Scientist: The target is elongation factor Tu from Luteimonas, possibly just one domain of it: MRADIRACVHLRAQSEGGRRSAVFNHYRPNVRFLGTDGEAVATALCALRFDAEGPVEPGSTVAAHLKCEAPVALEDGSAFVLVEGGRDVGGGVVVLPPA

The starting nanobody, numbered sequentially like the target: QVQLQESGGGLEQAGDSLRLSCAASGLTSSILVAGWFRQAPGKEREFVAYILVSFGRAYYTNSVKGRFTISRDNAKNTVYLQMNSLKPEDTAVYYCARSRNFPGPRTSELYDYWGQGTQVTVSS

The two are predicted to dock like this:
């Protein structure tokens, strides 16, 4: 179980239905975690901290840490969707340190 | 519009090595994930490996861990699958694929672009 999750995060471009504006550290979307078959297995509100200086623009791919309000059982490579108001605004893949 | 071409397939003996290549042409700047899938005769297509293109981190199905290595050369828009210690059960048509999104990188339905496949045959 991990509460502080490292990930590779992509914000969907505005032209593809993503946000109109950038996000900053402590951005708190709902995160829908997916199983190996692509089905949702958990949803949690998570605060994102990006490995970037300044705001993260739509269309960007960036490393981040997720701190979720509840522990989520995840494995390295688990995929997730970032959700705002029921809308898919991005996604990512969990990147756990090597054992 | 992205076109993928696999190469490097062939006939090998068990224990041998083989390297597959997947060259992409067209606009690839939005590709997040590159993957390899395989389909043996009479079986469903199965996940083999994927790599996060920007980060270089790779993931594998359990049956190939320690034997296969996926890698990429972003300057050449090419992804490789190095297959060592081949087994007869590795016999299949191997497909490369690329995706513009992360949801379900192990799921073939979520990949946007596919090659036509290259045959790998491993005799006992």

Colleague: Every structure and outcome here is a model's prediction, with no binding measurements behind it.

Scientist: The first step is P105->Y in the binder's CDR3. The proline only grazes target A79 and V93.

Colleague: Predicted binding is essentially unchanged, so the starting design remains the parent. The tyrosine rests against A79, but that contact apparently adds little.

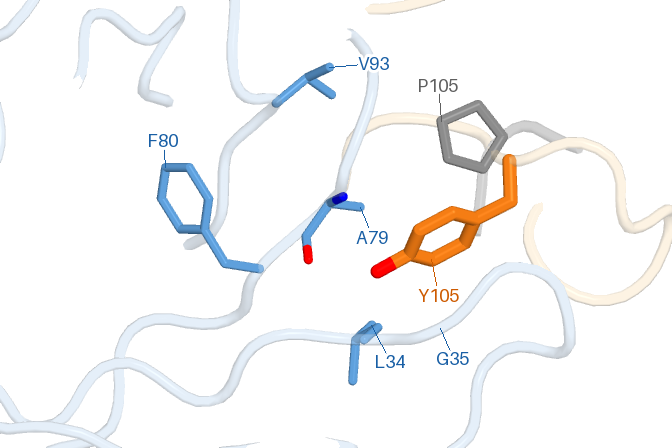
P105->Y near target A79 and V93, with the old side chain gray, the new one orange and target residues blue. Each close-up shows one of several predicted models, with close polar atoms joined by dashes; a bond that most other predictions lack is treated as absent in the text.

Scientist: Next come R57->W and Y59->D in CDR2, with T107->Y in CDR3. R57 forms a salt bridge with target D76 and touches V95 and the L96 backbone. Y59 lies against target D76 and G77, hydrogen bonding to D76 and the V94 backbone. T107 bonds to the target's T36 backbone.

Colleague: Predicted affinity decreases, and the model cannot place the binder reliably. Replacing D76's partners, one with a like charge, could be responsible, though the swaps aren't separated.

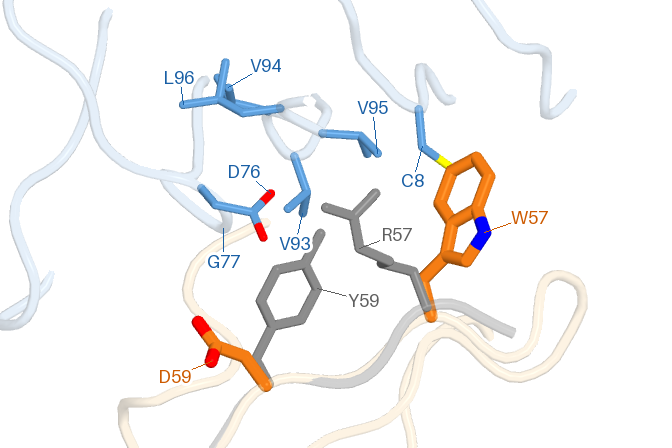
R57->W and Y59->D laid onto the parent's pose, near target D76, V94 and L96.

Scientist: What about P105->W, an even larger ring where proline skims target A79 and V93?

Colleague: It is about as likely to bind, by the model, so proline stays. Tryptophan contacts V93, but binder F102 loses that residue, R57 loses target V95, and Y59 loses its hydrogen bond to D76. The gain and losses may cancel.

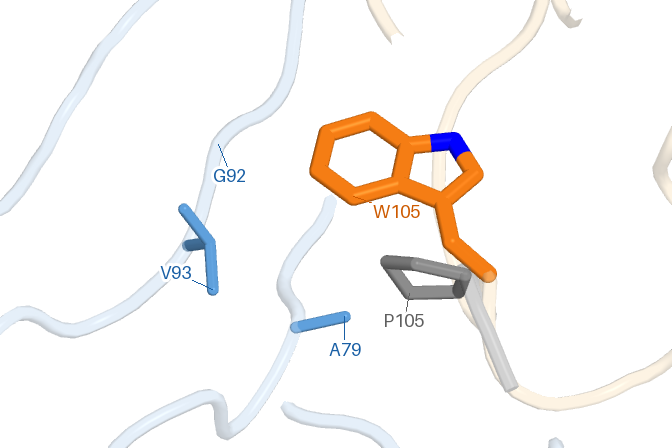
P105->W beside target A79, G92 and V93.

Scientist: Now Y50->N in CDR2, with R57->L and T107->Y. Y50 hydrogen bonds to the target's G77 backbone, R57 pairs with D76, and T107 bonds to the T36 backbone.

Colleague: This is expected to be a weaker binder, with no dependable pose. Leucine cannot form arginine's salt bridge, but any of the swaps might contribute.

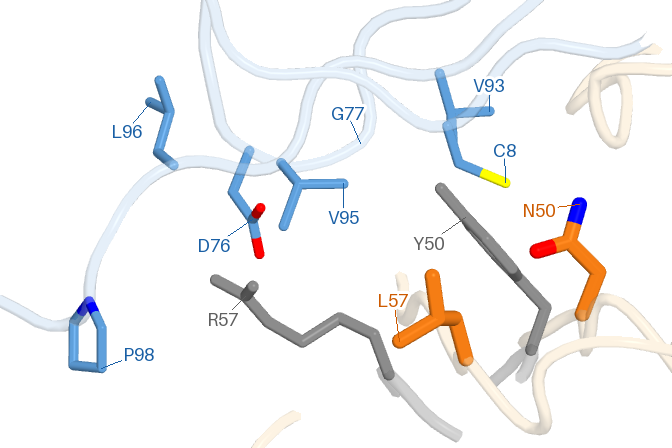
R57->L and Y50->N near target D76, G77 and V95.

Scientist: In CDR3, P103 makes only faint contact with target L34 and A79. How does P103->R fare?

Colleague: Predicted binding is stronger, and this becomes the parent. Arginine lies against L34 and forms a salt bridge with target D88. Its long chain probably helps by covering a hydrophobic residue while delivering a positive charge beyond proline's reach.

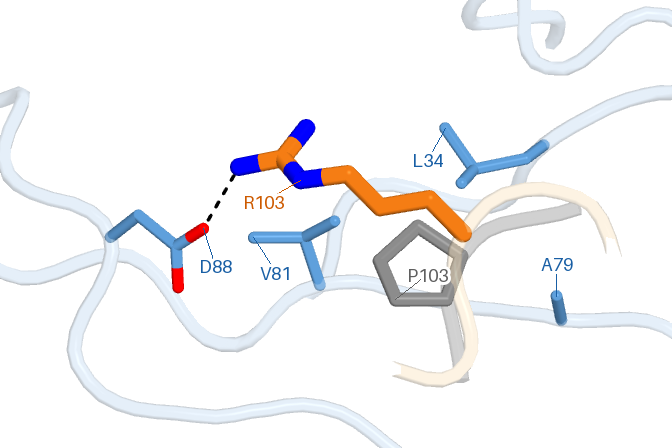
P103->R with target L34, V81 and D88.

Scientist: Then F55->N in CDR2. The phenyl ring sits against target C8, T61, V62 and A63.

Colleague: Predicted affinity decreases. Asparagine merely brushes C8, and binder R57 loses contact with target V95. A small polar side chain seems unable to cover this largely nonpolar patch.

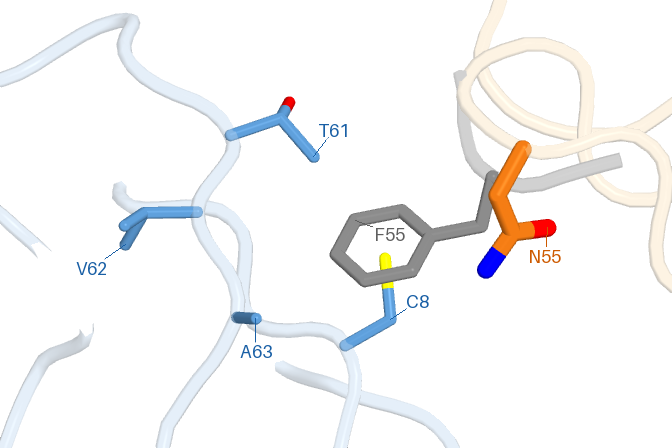
F55->N facing target C8, T61, V62 and A63.

Scientist: And Y111->M in CDR3, where tyrosine has no lasting contact with the target?

Colleague: Predicted binding hardly moves, and the parent stands. Methionine makes no stable contact either, consistent with a position outside the interface.

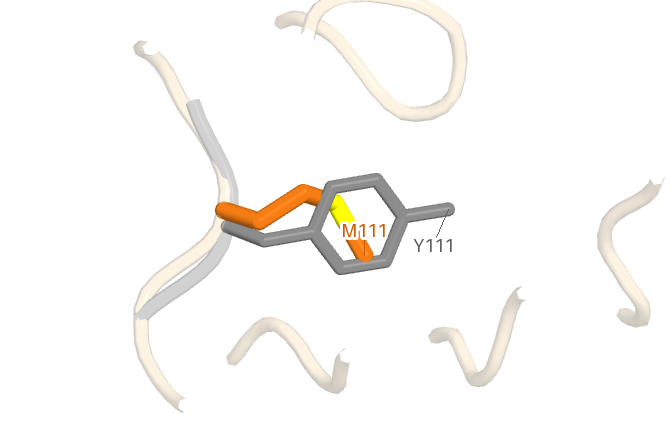
Y111->M, with no target residue close enough to draw.

Scientist: The next swap is Y59->N. Tyrosine covers target D76 and G77 and hydrogen bonds to D76 and the V94 backbone.

Colleague: The variant is more likely to bind, by the model, and takes over as parent. Asparagine keeps only the hydrogen bond to D76, while binder P105 settles against target V93. The smaller residue may allow a better fit elsewhere, but the contacts don't fully explain the gain.

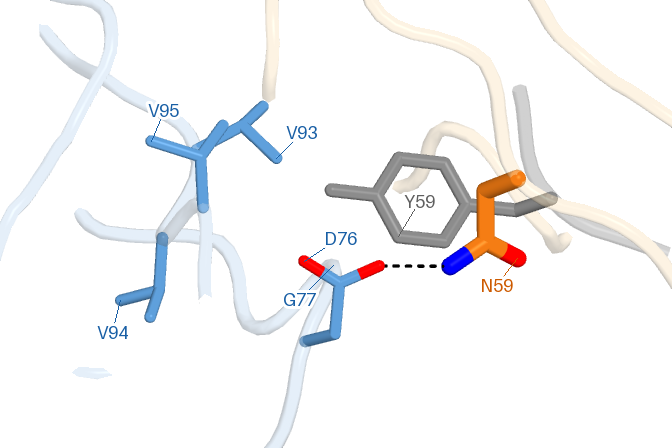
Y59->N near target D76, G77 and V94.

Scientist: Consider F55->E, N59->Y and, in CDR3, L110->E. F55 covers target C8 and T61 through A63, N59 bonds to D76, and L110 grazes T36, D37 and G38.

Colleague: Predicted binding is weaker. E55 forms a salt bridge with target R6 but gives up the ring's packing, and E110 holds onto nothing. Y59 recovers its earlier contacts and Y50 bonds to the G77 backbone again, while binder L52, R103 and P105 lose packing. The charge pair may be a poor trade for phenylalanine, although that swap isn't isolated.

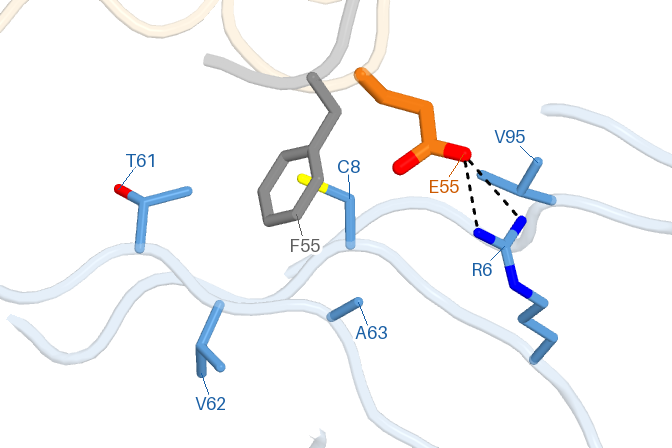
F55->E near target R6, C8, V62 and A63.

Scientist: What happens with R57->I, plus G104->D and P105->A in CDR3? R57 engages target D76, V95 and L96, G104 is just within reach of A79, and P105 rests on V93.

Colleague: Predicted affinity decreases sharply, and no trustworthy pose emerges. The salt-bridging arginine is gone, and replacing glycine and proline could reshape the loop. Either might explain it.

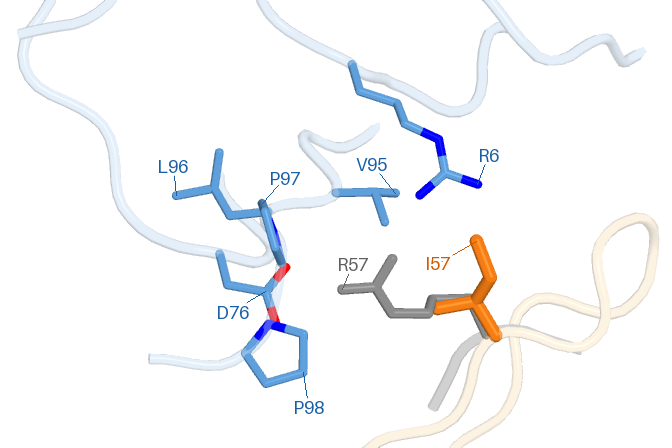
R57->I near target D76, V95 and L96.

Scientist: Now Y50->F, N59->Y and T107->V together. In this parent, Y50 only skims target D76, G77 and V93, N59 bonds to D76, and T107 bonds to the T36 backbone.

Colleague: This is expected to be a much stronger binder, and it is the new parent. F50 still touches lightly, V107 leans on target D37, and Y59 regains its earlier contacts and adds V93. Binder R106 now lies against target T36 and bonds to the G77 backbone, and P105 moves from V93 to A79. F55 lets go of target T61, and R103 of L34.

Removing the hydroxyls at 50 and 107 may let CDR3 settle differently. Since asparagine beat tyrosine at 59 earlier, the preference there may depend on its neighbors, but no single swap can take the credit.

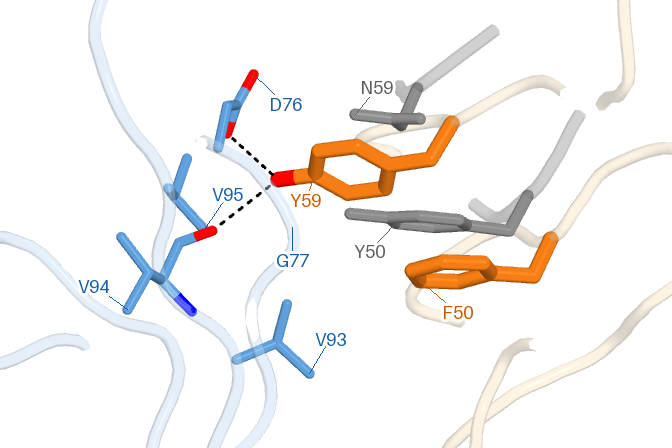
N59->Y and Y50->F beside target D76, G77, V93 and V94.

Scientist: How about Y59->A? The tyrosine now lies across target D76, G77 and V93, bonding to D76 and the V94 backbone.

Colleague: Predicted binding is far weaker. Alanine makes no lasting contact, and binder R106 loses its bond to the G77 backbone, although F55 regains target T61. Tyrosine and asparagine can both hydrogen bond to D76, so that ability probably matters here.

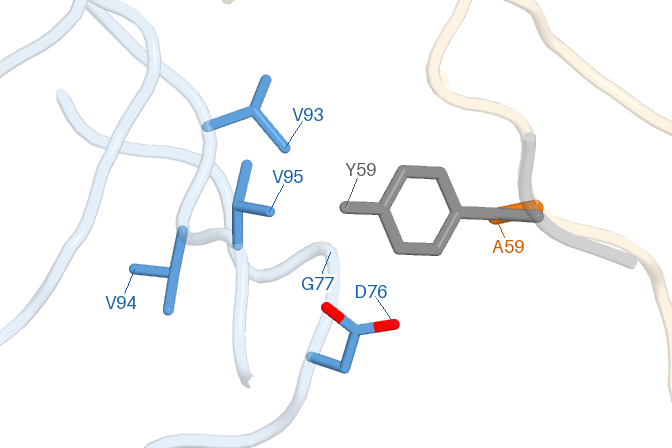
Y59->A near target D76, G77, V93 and V94.

Scientist: Next are V33->I in CDR1, with L52->I and F55->D in CDR2. V33 has no regular target partner, L52 touches target C8 and V93, and F55 covers C8, V62 and A63.

Colleague: The design is much less likely to bind, by the model. I33 stays out of contact and I52 keeps leucine's partners, but D55 engages nothing. The pose shifts, and binder R100 loses its salt bridge with target E16. Aspartate is the likeliest culprit, given the other polar replacements at 55, though it isn't tested alone.

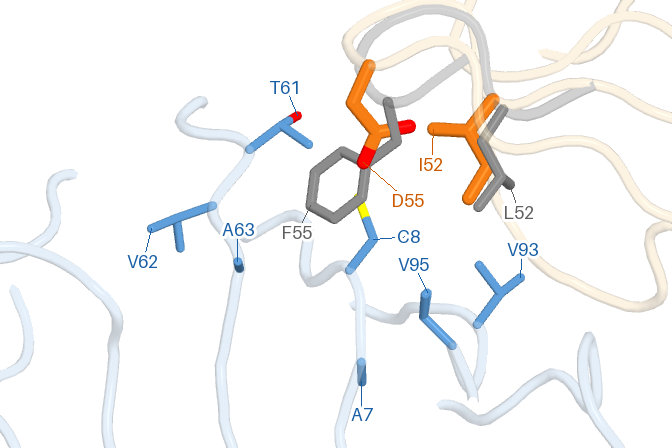
L52->I and F55->D near target C8, V62, A63 and V93.

Scientist: Then L32->Q in CDR1, with F50->M and R57->P. L32 rests on target H10, F50 brushes G77 and V93, and R57 holds D76, V95 and L96.

Colleague: Predicted affinity decreases steeply, leaving the binder's placement uncertain. Proline removes the charge and constrains the backbone. Every variant lacking R57 fares poorly, which suggests it matters, but each carries other swaps too.

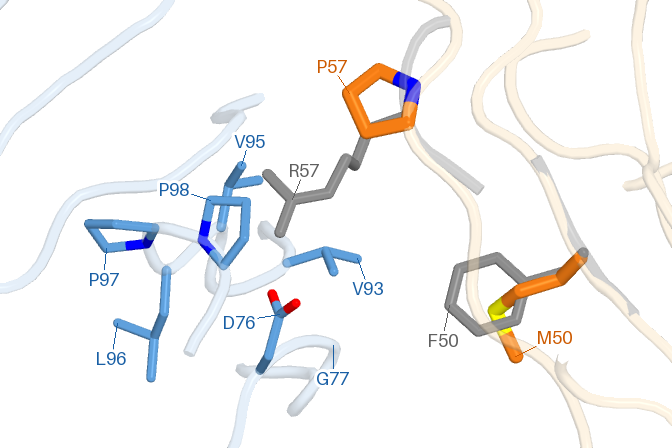
R57->P and F50->M laid onto the parent's pose, near target D76, G77 and V95.

Scientist: What about L32->G, with F102->Y and V107->I in CDR3? L32 touches target H10, F102 spans C8, H10, G91, G92 and V93, and V107 meets D37.

Colleague: A far weaker binder is expected, and the model settles on no convincing pose. Glycine has no side chain to offer H10, and an added hydroxyl may fit badly where F102 lies against the strands. Their shares, and isoleucine's, can't be told apart.

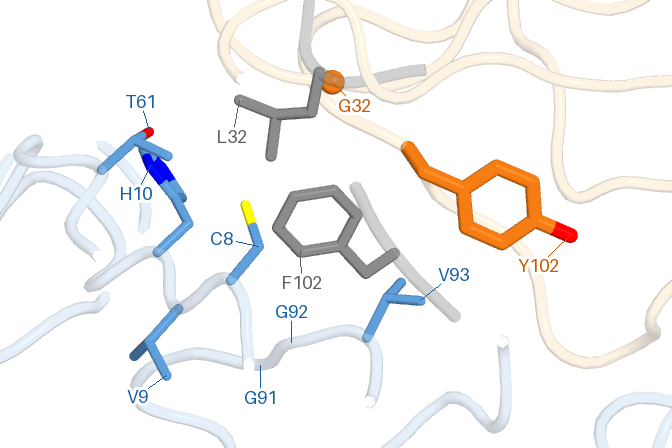
F102->Y and L32->G laid onto the parent's pose, near target C8, H10, G92 and V93.

Scientist: In CDR1, S30 makes no persistent contact with the target. What does S30->G do?

Colleague: Predicted affinity stays about level, so serine is kept. Glycine doesn't engage the target either, so there is probably little to gain or lose.

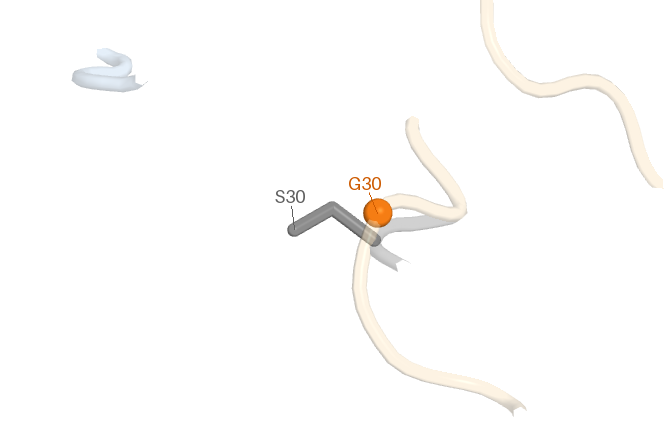
S30->G, with no target residue near enough to show.

Scientist: And F50->L, where the ring lightly touches target G77 and V93?

Colleague: Predicted binding is weaker. Leucine has no stable target contact, binder Y59 loses its bond to the V94 backbone, and R106 comes off T36. Binder R103 also sits near the like charge of target R12. The ring may support its neighbors more than it grips the target.

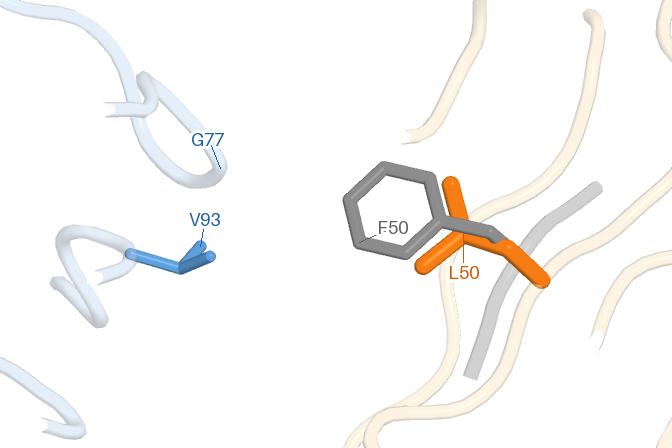
F50->L near target G77 and V93.

Scientist: Which design comes out best overall?

Colleague: The current parent, carrying Y50->F, P103->R and T107->V, with position 59 back at tyrosine. Its predicted binding is far stronger than the starting design's, and the model is confident of the interface.

Its sequence is: QVQLQESGGGLEQAGDSLRLSCAASGLTSSILVAGWFRQAPGKEREFVAFILVSFGRAYYTNSVKGRFTISRDNAKNTVYLQMNSLKPEDTAVYYCARSRNFRGPRVSELYDYWGQGTQVTVSS

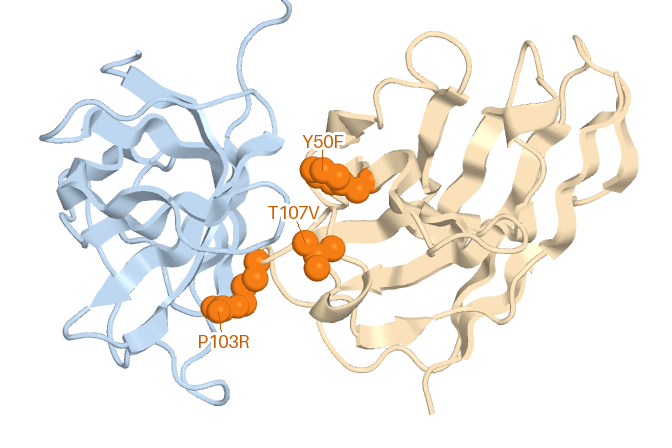
The final complex, with the target pale blue, the binder pale orange and side chains that differ from the start as orange spheres.

Scientist: So what does this target want from a binder?

Colleague: The predictions favor hydrophobic side chains over its strands: F55 on target C8, V62 and A63, L52 on C8 and V93, L32 on H10, and F102 spanning C8, H10 and G91 through V93. The evidence is clearest for F55, as the others change only in combinations.

Around that patch, they favor arginines facing acids: binder R57 with target D76, R100 with E16, and R103 with D88. R103 also rests on target V81, though it sits near the target's positive R32. Position 59 appears to need a hydrogen bond to D76, with tyrosine adding packing in the best design. There, F50 seems to support its neighbors, while P105, R106 and V107 meet target A79, T36 and D37 respectively.

The predictions argue against polar or acidic residues at 55, alanine at 59 and leucine at 50, and less directly against giving up R57. Larger rings at 105 and the swaps at 30 and 111 bring no expected benefit.